# Designing a minibinder against a DUF6668 family protein

The target is a DUF6668 family protein from Actinomycetes, possibly a single domain of it, and the binder is an 81-residue minibinder. All structures and binding effects described here are computed, not measured.

Target sequence: MVETSELATLWCLGTHGGSGETRIASQNDDWRGANHSWPVSVSGTVKVLLLARSHMSGLRAAQRAIIQWASGLVPNVEVIGLAIVADAPGRLPRALRDTAQVVGGGVPRIWHLPWIESWRLEESSNSADQPRELRKFLKEISSLIDPYVETLPKKGNDDD

Starting design: MSDKEIIEELREINKQIKRVGGDPSIVLPPDDDEILKAFRSLSPEDKERVFNRMKKILKEKDPNFDEEKFERNKKAFLELV

The binder's I26 pairs backbone to backbone with target W38, and L28 in the following loop nestles among target L13, T15, H36, W38 and A65. The binder's second helix lies against target R64 and I67, its third runs past target W69, A70 and G106 to P108, and its fourth covers target Q63 and V102. Salt bridges join binder D31 and D33 to target R64, and binder K61 to target E78.

Each new design alters binder residues in the working design, the best so far, and is compared with it.

## 1. L28I/I57N

With L28I/I57N, predicted binding is greatly reduced, and no reliable pose emerges. Isoleucine moves the branch of L28 next to the backbone, which may spoil its fit against target H36 and W38. Asparagine puts a polar amide where I57 lies against target W69. Either could be responsible.

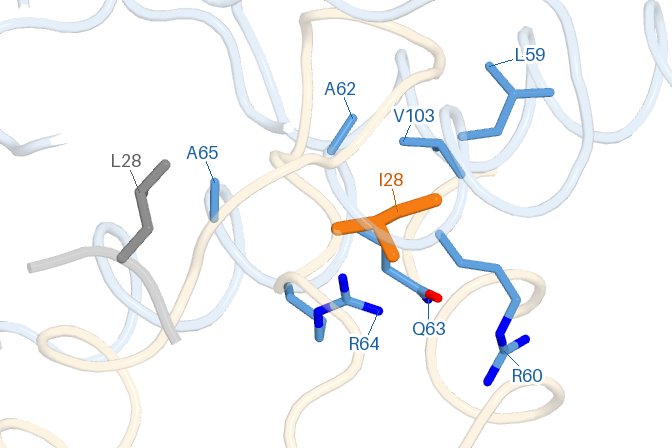
L28I is overlaid on the earlier pose near target Q63, R64 and A65, with the old side chain gray, the new one orange and target residues blue. Throughout, dashed lines are the polar contacts of just the one model drawn; a bond that most other predictions lack is treated as absent in the text.

## 2. F39L/V50Q

F39L/V50Q is expected to hurt badly. The complex is too uncertain to show new contacts, but originally F39 rests on target I67, and V50 on target A70 and S71. Leucine may lack the ring's reach, while glutamine makes a compact nonpolar contact longer and more polar.

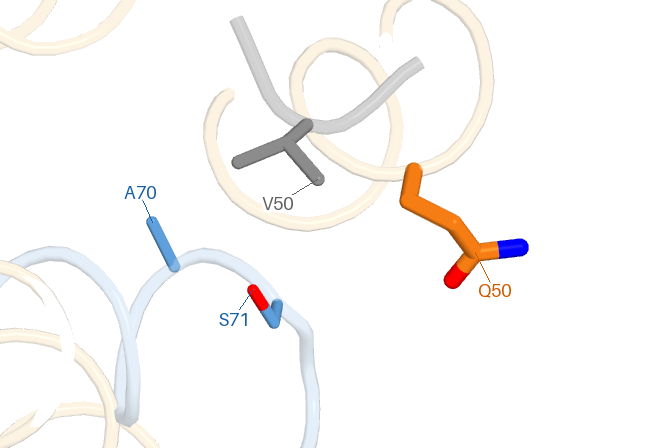
V50Q is overlaid on the earlier pose beside target A70 and S71.

## 3. L28R/M54Y

Predicted binding is far weaker with L28R/M54Y, which finds no settled position. Arginine brings a charge into the largely nonpolar site of L28. Tyrosine substitutes a rigid ring for flexible M54, which lies over target A70 and G106 and may have little room there.

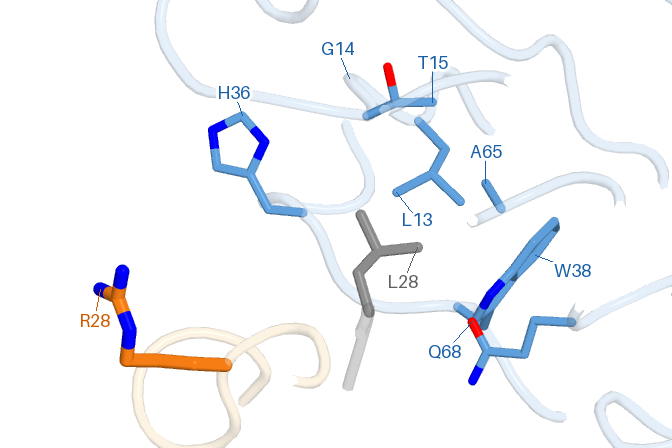
L28R is overlaid on the earlier pose among target L13, T15, H36 and W38.

## 4. V27L/F39I

V27L/F39I sharply reduces predicted binding and leaves the docking uncertain. V27 hydrogen-bonds to target Q68 through its backbone, which leucine could also do in principle. F39 again loses its ring, so a need for broad coverage of target I67 is plausible, though not isolated.

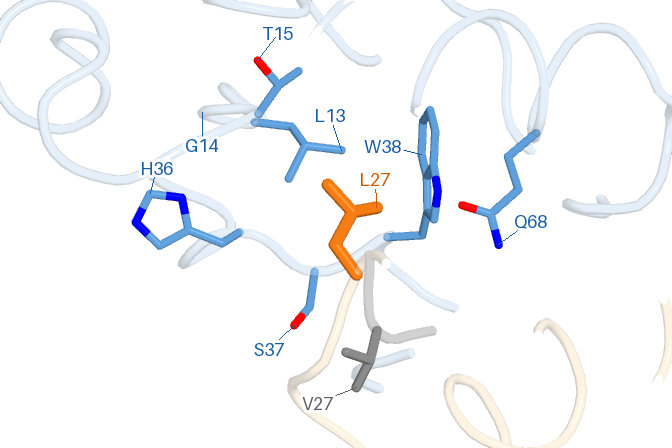
V27L is shown with target H36, W38 and Q68.

## 5. R40E/R53Y

For R40E/R53Y, predicted binding is much weaker, with no dependable pose. R40 sits near the like charge of target R60, so glutamate seems chemically reasonable. Tyrosine, however, cannot readily copy the hydrogen bonds from R53 to the backbone of target W69 and A70. That loss may mask any benefit of the charge reversal.

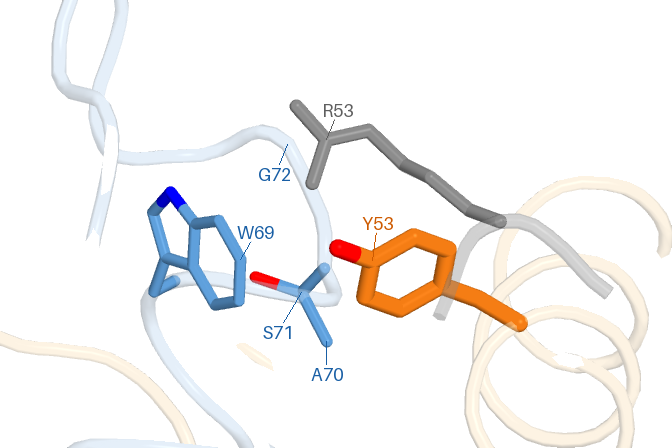
R53Y is shown with target W69, A70 and S71.

## 6. P29Y/F77N

The pair P29Y/F77N is expected to hurt severely, and the binder cannot be placed with confidence. P29 touches target Q68 and probably stiffens the binder's loop. F77 covers target Q63, I67, V102 and V103, a mostly hydrophobic patch that small, polar asparagine would be ill suited to fill.

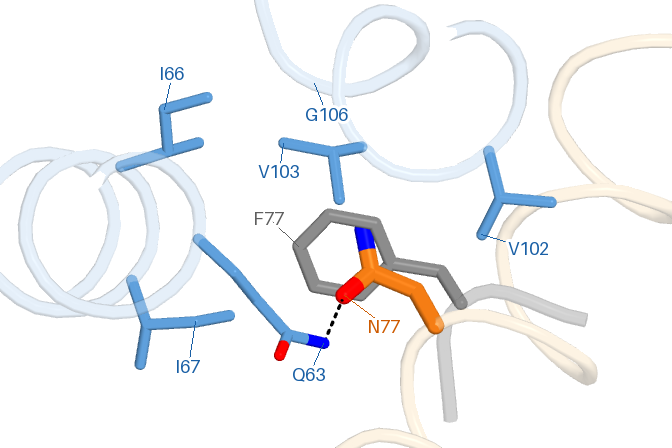
F77N is shown with target Q63, I67, V102 and V103.

## 7. L58V/N73W

Predicted binding is improved by L58V/N73W, and this becomes the working design. W73 keeps asparagine's packing and backbone-directed hydrogen bond at target V102, and extends over target G105 and G106. Glycines leave the backbone exposed, offering a surface that suits a flat ring. The smaller V58 retains target V107 but gives up G106 and P108.

Elsewhere, binder I57 reaches target P108 and binder P30 gains a backbone hydrogen bond to target R64, while the salt bridge from binder D33 disappears. The tryptophan is the likelier source of the gain, but the two substitutions are not separated.

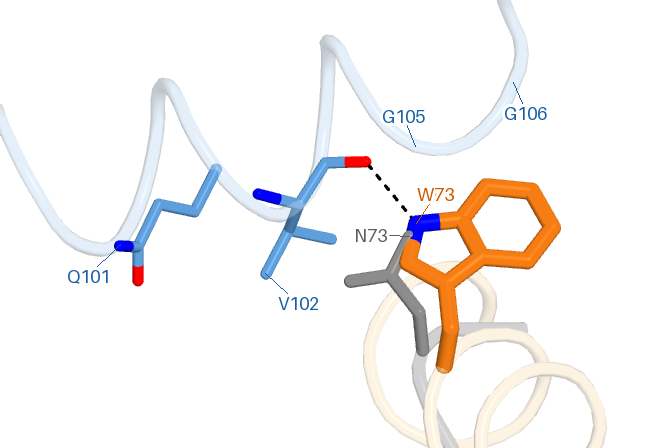
N73W is shown with target V102, G105 and G106.

## 8. M54I/K61R

M54I/K61R makes predicted binding far weaker, and the binder shifts on the target. I54 still touches target A70 but misses G106. R61 stays against target P108 yet loses the salt bridge to target E78. Keeping the same charge or hydrophobicity does not guarantee the same geometry.

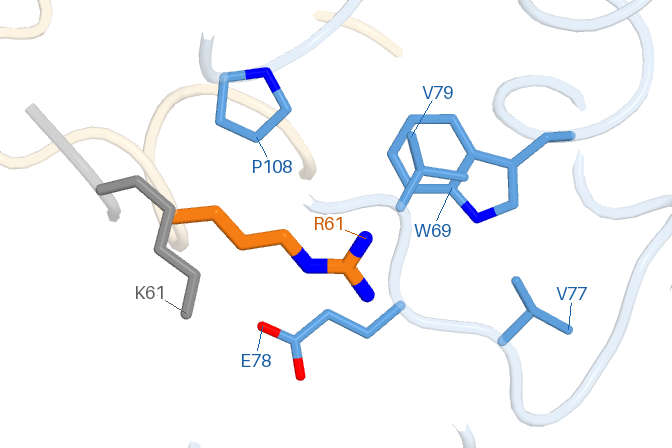
K61R is shown with target W69, E78 and P108.

## 9. I35M/F77W

With I35M/F77W, predicted binding is stronger, and both substitutions are carried forward. M35 touches the same target residues as isoleucine: R64, I67 and Q68. W77 keeps target Q63, I67 and V102, adds I66 and recovers V103. Binder L80 loses a backbone hydrogen bond to target R60. Fuller coverage of the hydrophobic patch probably explains the gain, although methionine may contribute.

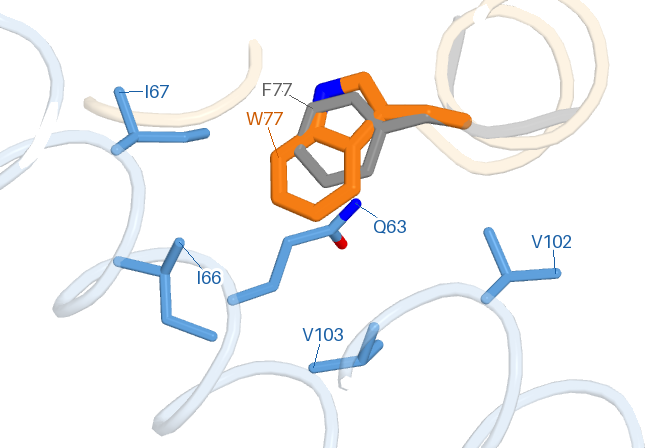
F77W is shown with target Q63, I66, I67, V102 and V103.

## 10. I26K/W73N

Predicted binding is heavily reduced by I26K/W73N. K26 loses the backbone pairing with target W38 and the packing against target W38, V40 and V74. N73, the original residue, now only grazes target Q101, V102 and G105. Two separate parts of the interface loosen at once, so the cost cannot be divided between them.

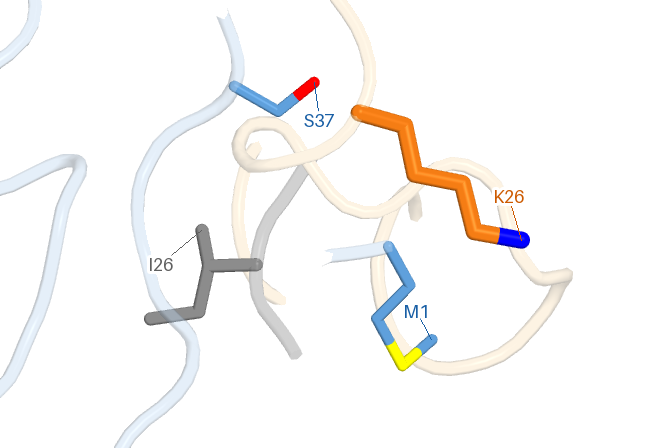
I26K is shown near target M1 and S37, with the old binder overlaid on the new pose.

## 11. L10F/M35F

L10F/M35F is expected to hurt considerably. L10 only brushes target L73, whereas F10 packs on both S71 and L73 of the target. F35 also reaches target L73 and keeps I67 and Q68, but leaves R64. Binder P29 loses target A65, and binder L36 loses target Q63. The added bulk may disturb the neighboring fit, though the contacts do not clearly explain so large a drop.

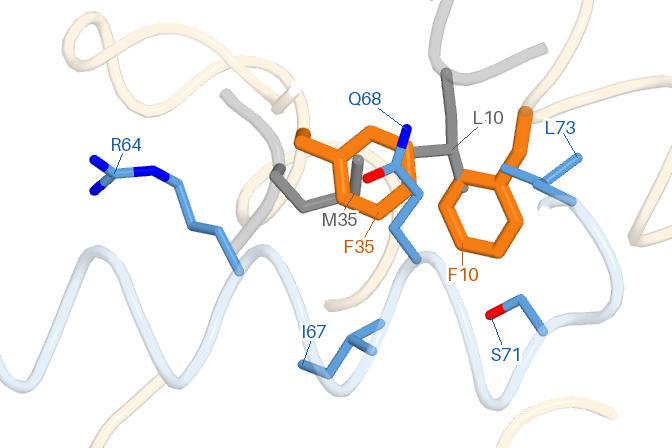
M35F and L10F are shown with target R64, I67, Q68, S71 and L73.

## 12. L36N/M54K

L36N/M54K yields far weaker predicted binding and no trustworthy complex. L36 packs along target Q63 and R64, whose side chains offer nonpolar stems despite their polar tips. Asparagine probably covers these poorly. Lysine has roughly methionine's length but brings a charge to the uncharged surface at target A70 and G106.

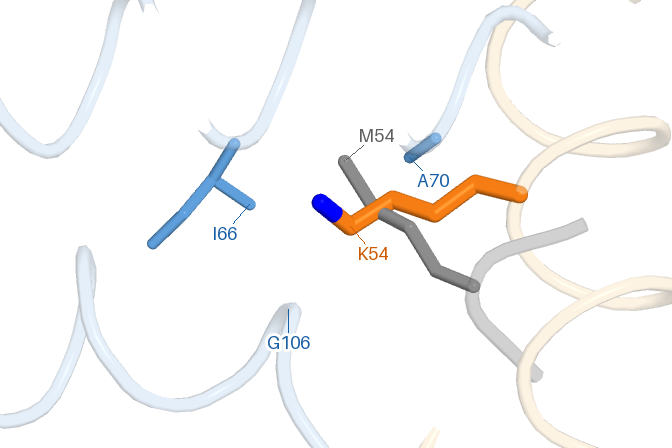
M54K is shown with target I66, A70 and G106.

## 13. L28I/L80E

Predicted binding is greatly reduced with L28I/L80E, and the pose is unresolved. Glutamate introduces a charge where L80 covers target Q63, T99 and V102. L28I has now lost ground alongside different partners, which suggests that the shape of this side chain matters, although each partner could be damaging alone.

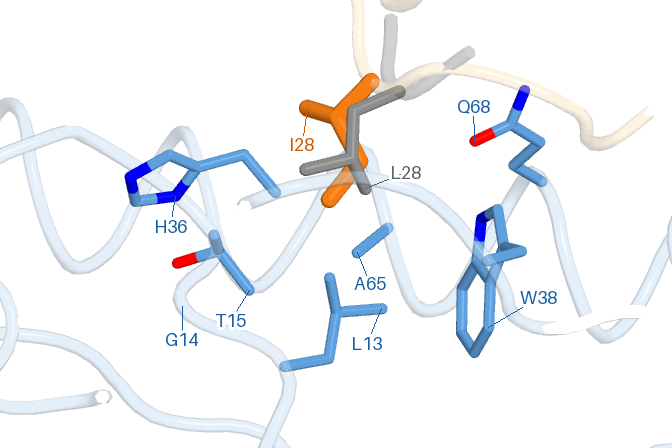
L28I is shown among target L13, T15, H36 and W38.

## 14. V58E/W73G

V58E/W73G is expected to hurt a great deal, and no convincing arrangement is found. Glutamate replaces a nonpolar contact with target V107. Glycine removes the ring that spans target V102, G105 and G106, and may also loosen the binder's fourth helix.

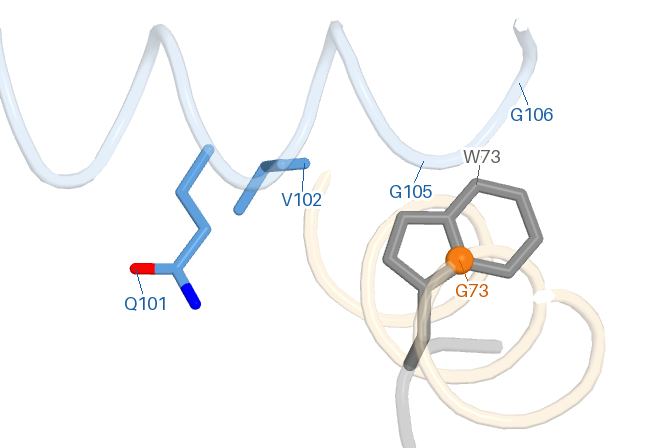
W73G is shown with target V102, G105 and G106.

## 15. I26K/P30D

Under I26K/P30D, predicted binding is much weaker. K26 makes no lasting contact with the target. D30 loses proline's backbone hydrogen bond to target R64 and scarcely meets it, despite the opposite charge. Between them, binder V27 loses its hydrogen bond to target Q68, and binder P29 leaves target R64 and A65. The strand and loop appear to come away together.

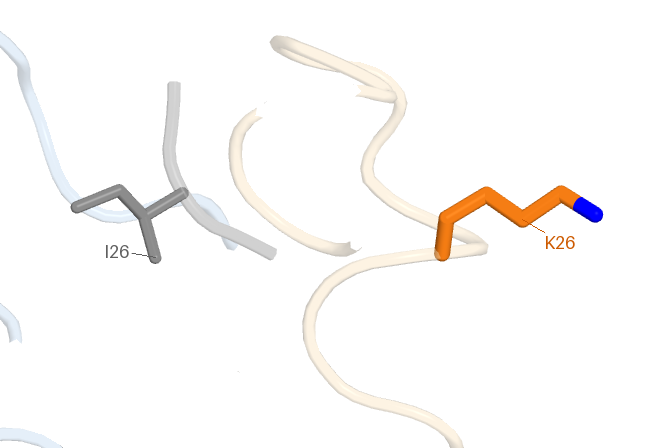
I26K is shown with the old binder overlaid on the new pose and no target residue near enough to draw.

## 16. V27A/L28P

V27A/L28P cuts predicted binding steeply, leaving no credible pose. Alanine could in principle keep the backbone hydrogen bond to target Q68. Proline, however, constrains the loop and lacks leucine's reach toward target L13, T15, H36 and W38, making it the more likely cause.

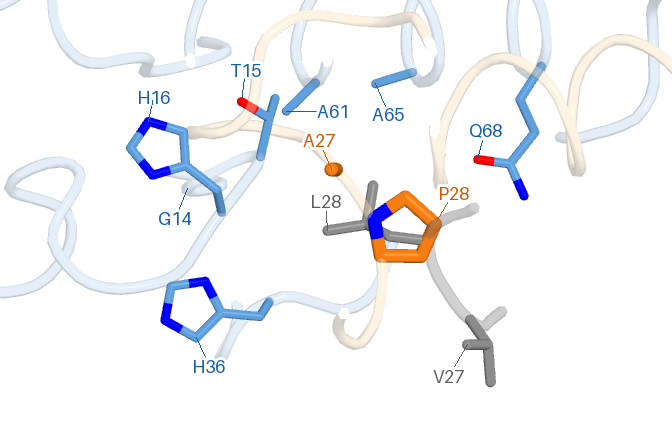
L28P and V27A are overlaid on the earlier pose near target T15, H36, A65 and Q68.

## 17. D23N/D32A

Predicted binding is essentially unchanged by D23N/D32A, so the working design is retained. Position 23 has no persistent target contact in either form. A32 packs on target R60 and R64, whereas aspartate only skims R64. Binder D31 loses its salt bridge to target R64, and the backbone hydrogen bond to that arginine passes from binder P30 to P29. These gains and losses may roughly cancel.

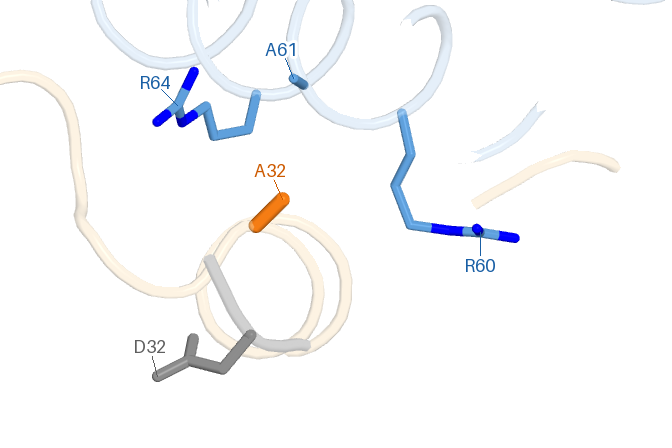
D32A is shown near target R60 and R64, with the old binder overlaid on the new pose.

## 18. L36S/M54L

With L36S/M54L, predicted binding is far weaker and the binder's placement is uncertain. Serine is probably too small and polar to replace leucine against target Q63 and R64. Leucine preserves the hydrophobicity of M54, but its shorter, branched side chain may not span target A70 and G106.

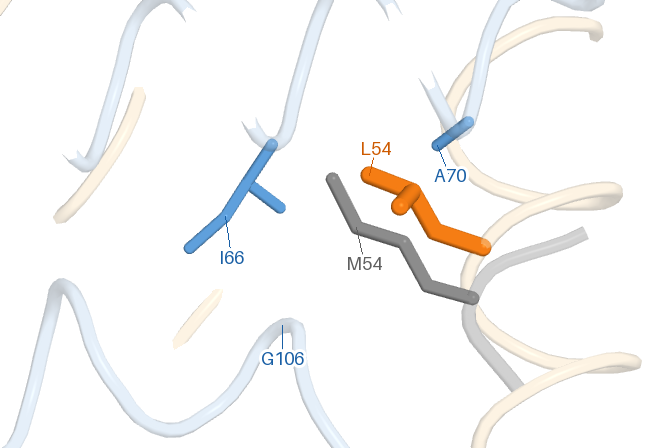
M54L is shown with target I66, A70 and G106.

## The resulting design

The best overall is design 9, which carries I35M/L58V/N73W/F77W. Its predicted binding is far stronger than that of the starting design, and its interface is modelled with confidence.

Final sequence: MSDKEIIEELREINKQIKRVGGDPSIVLPPDDDEMLKAFRSLSPEDKERVFNRMKKIVKEKDPNFDEEKFERWKKAWLELV

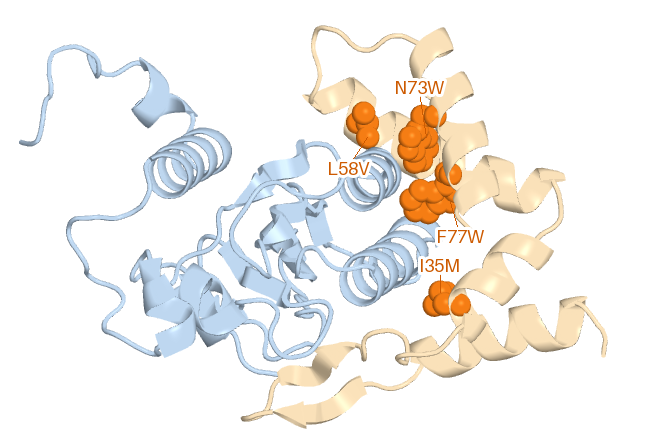
The final complex is shown with the target pale blue, the binder pale orange and the side chains that differ from the start as orange spheres.

## What this target wants from a binder

The predictions favor broad nonpolar coverage from the binder's fourth helix: W73 over target V102, G105 and G106, W77 over target I66, I67, V102 and V103, and L80 beside them. At the other end, they favor I26 paired with target W38 and leucine at 28 against target L13, T15, H36 and W38.

Between these regions, the favored binder has flexible methionines at 35 and 54, leucine at 36 against target Q63 and R64, and phenylalanine at 39 on target I67. Nonpolar V50, I57 and V58 line its third helix. R53 hydrogen-bonds to the target backbone near A70, and K61 pairs with target E78. Positions 23 and 32 appear more tolerant.

The predictions disfavor charged or small polar residues at the packing positions, and phenylalanines at 10 and 35 together. Even conservative substitutions at 28, 39, 54 and 61 appear only in designs with much weaker predicted binding. Because every substitution comes with a partner, these preferences are inferences, best supported where a position gives a consistent result in several pairings.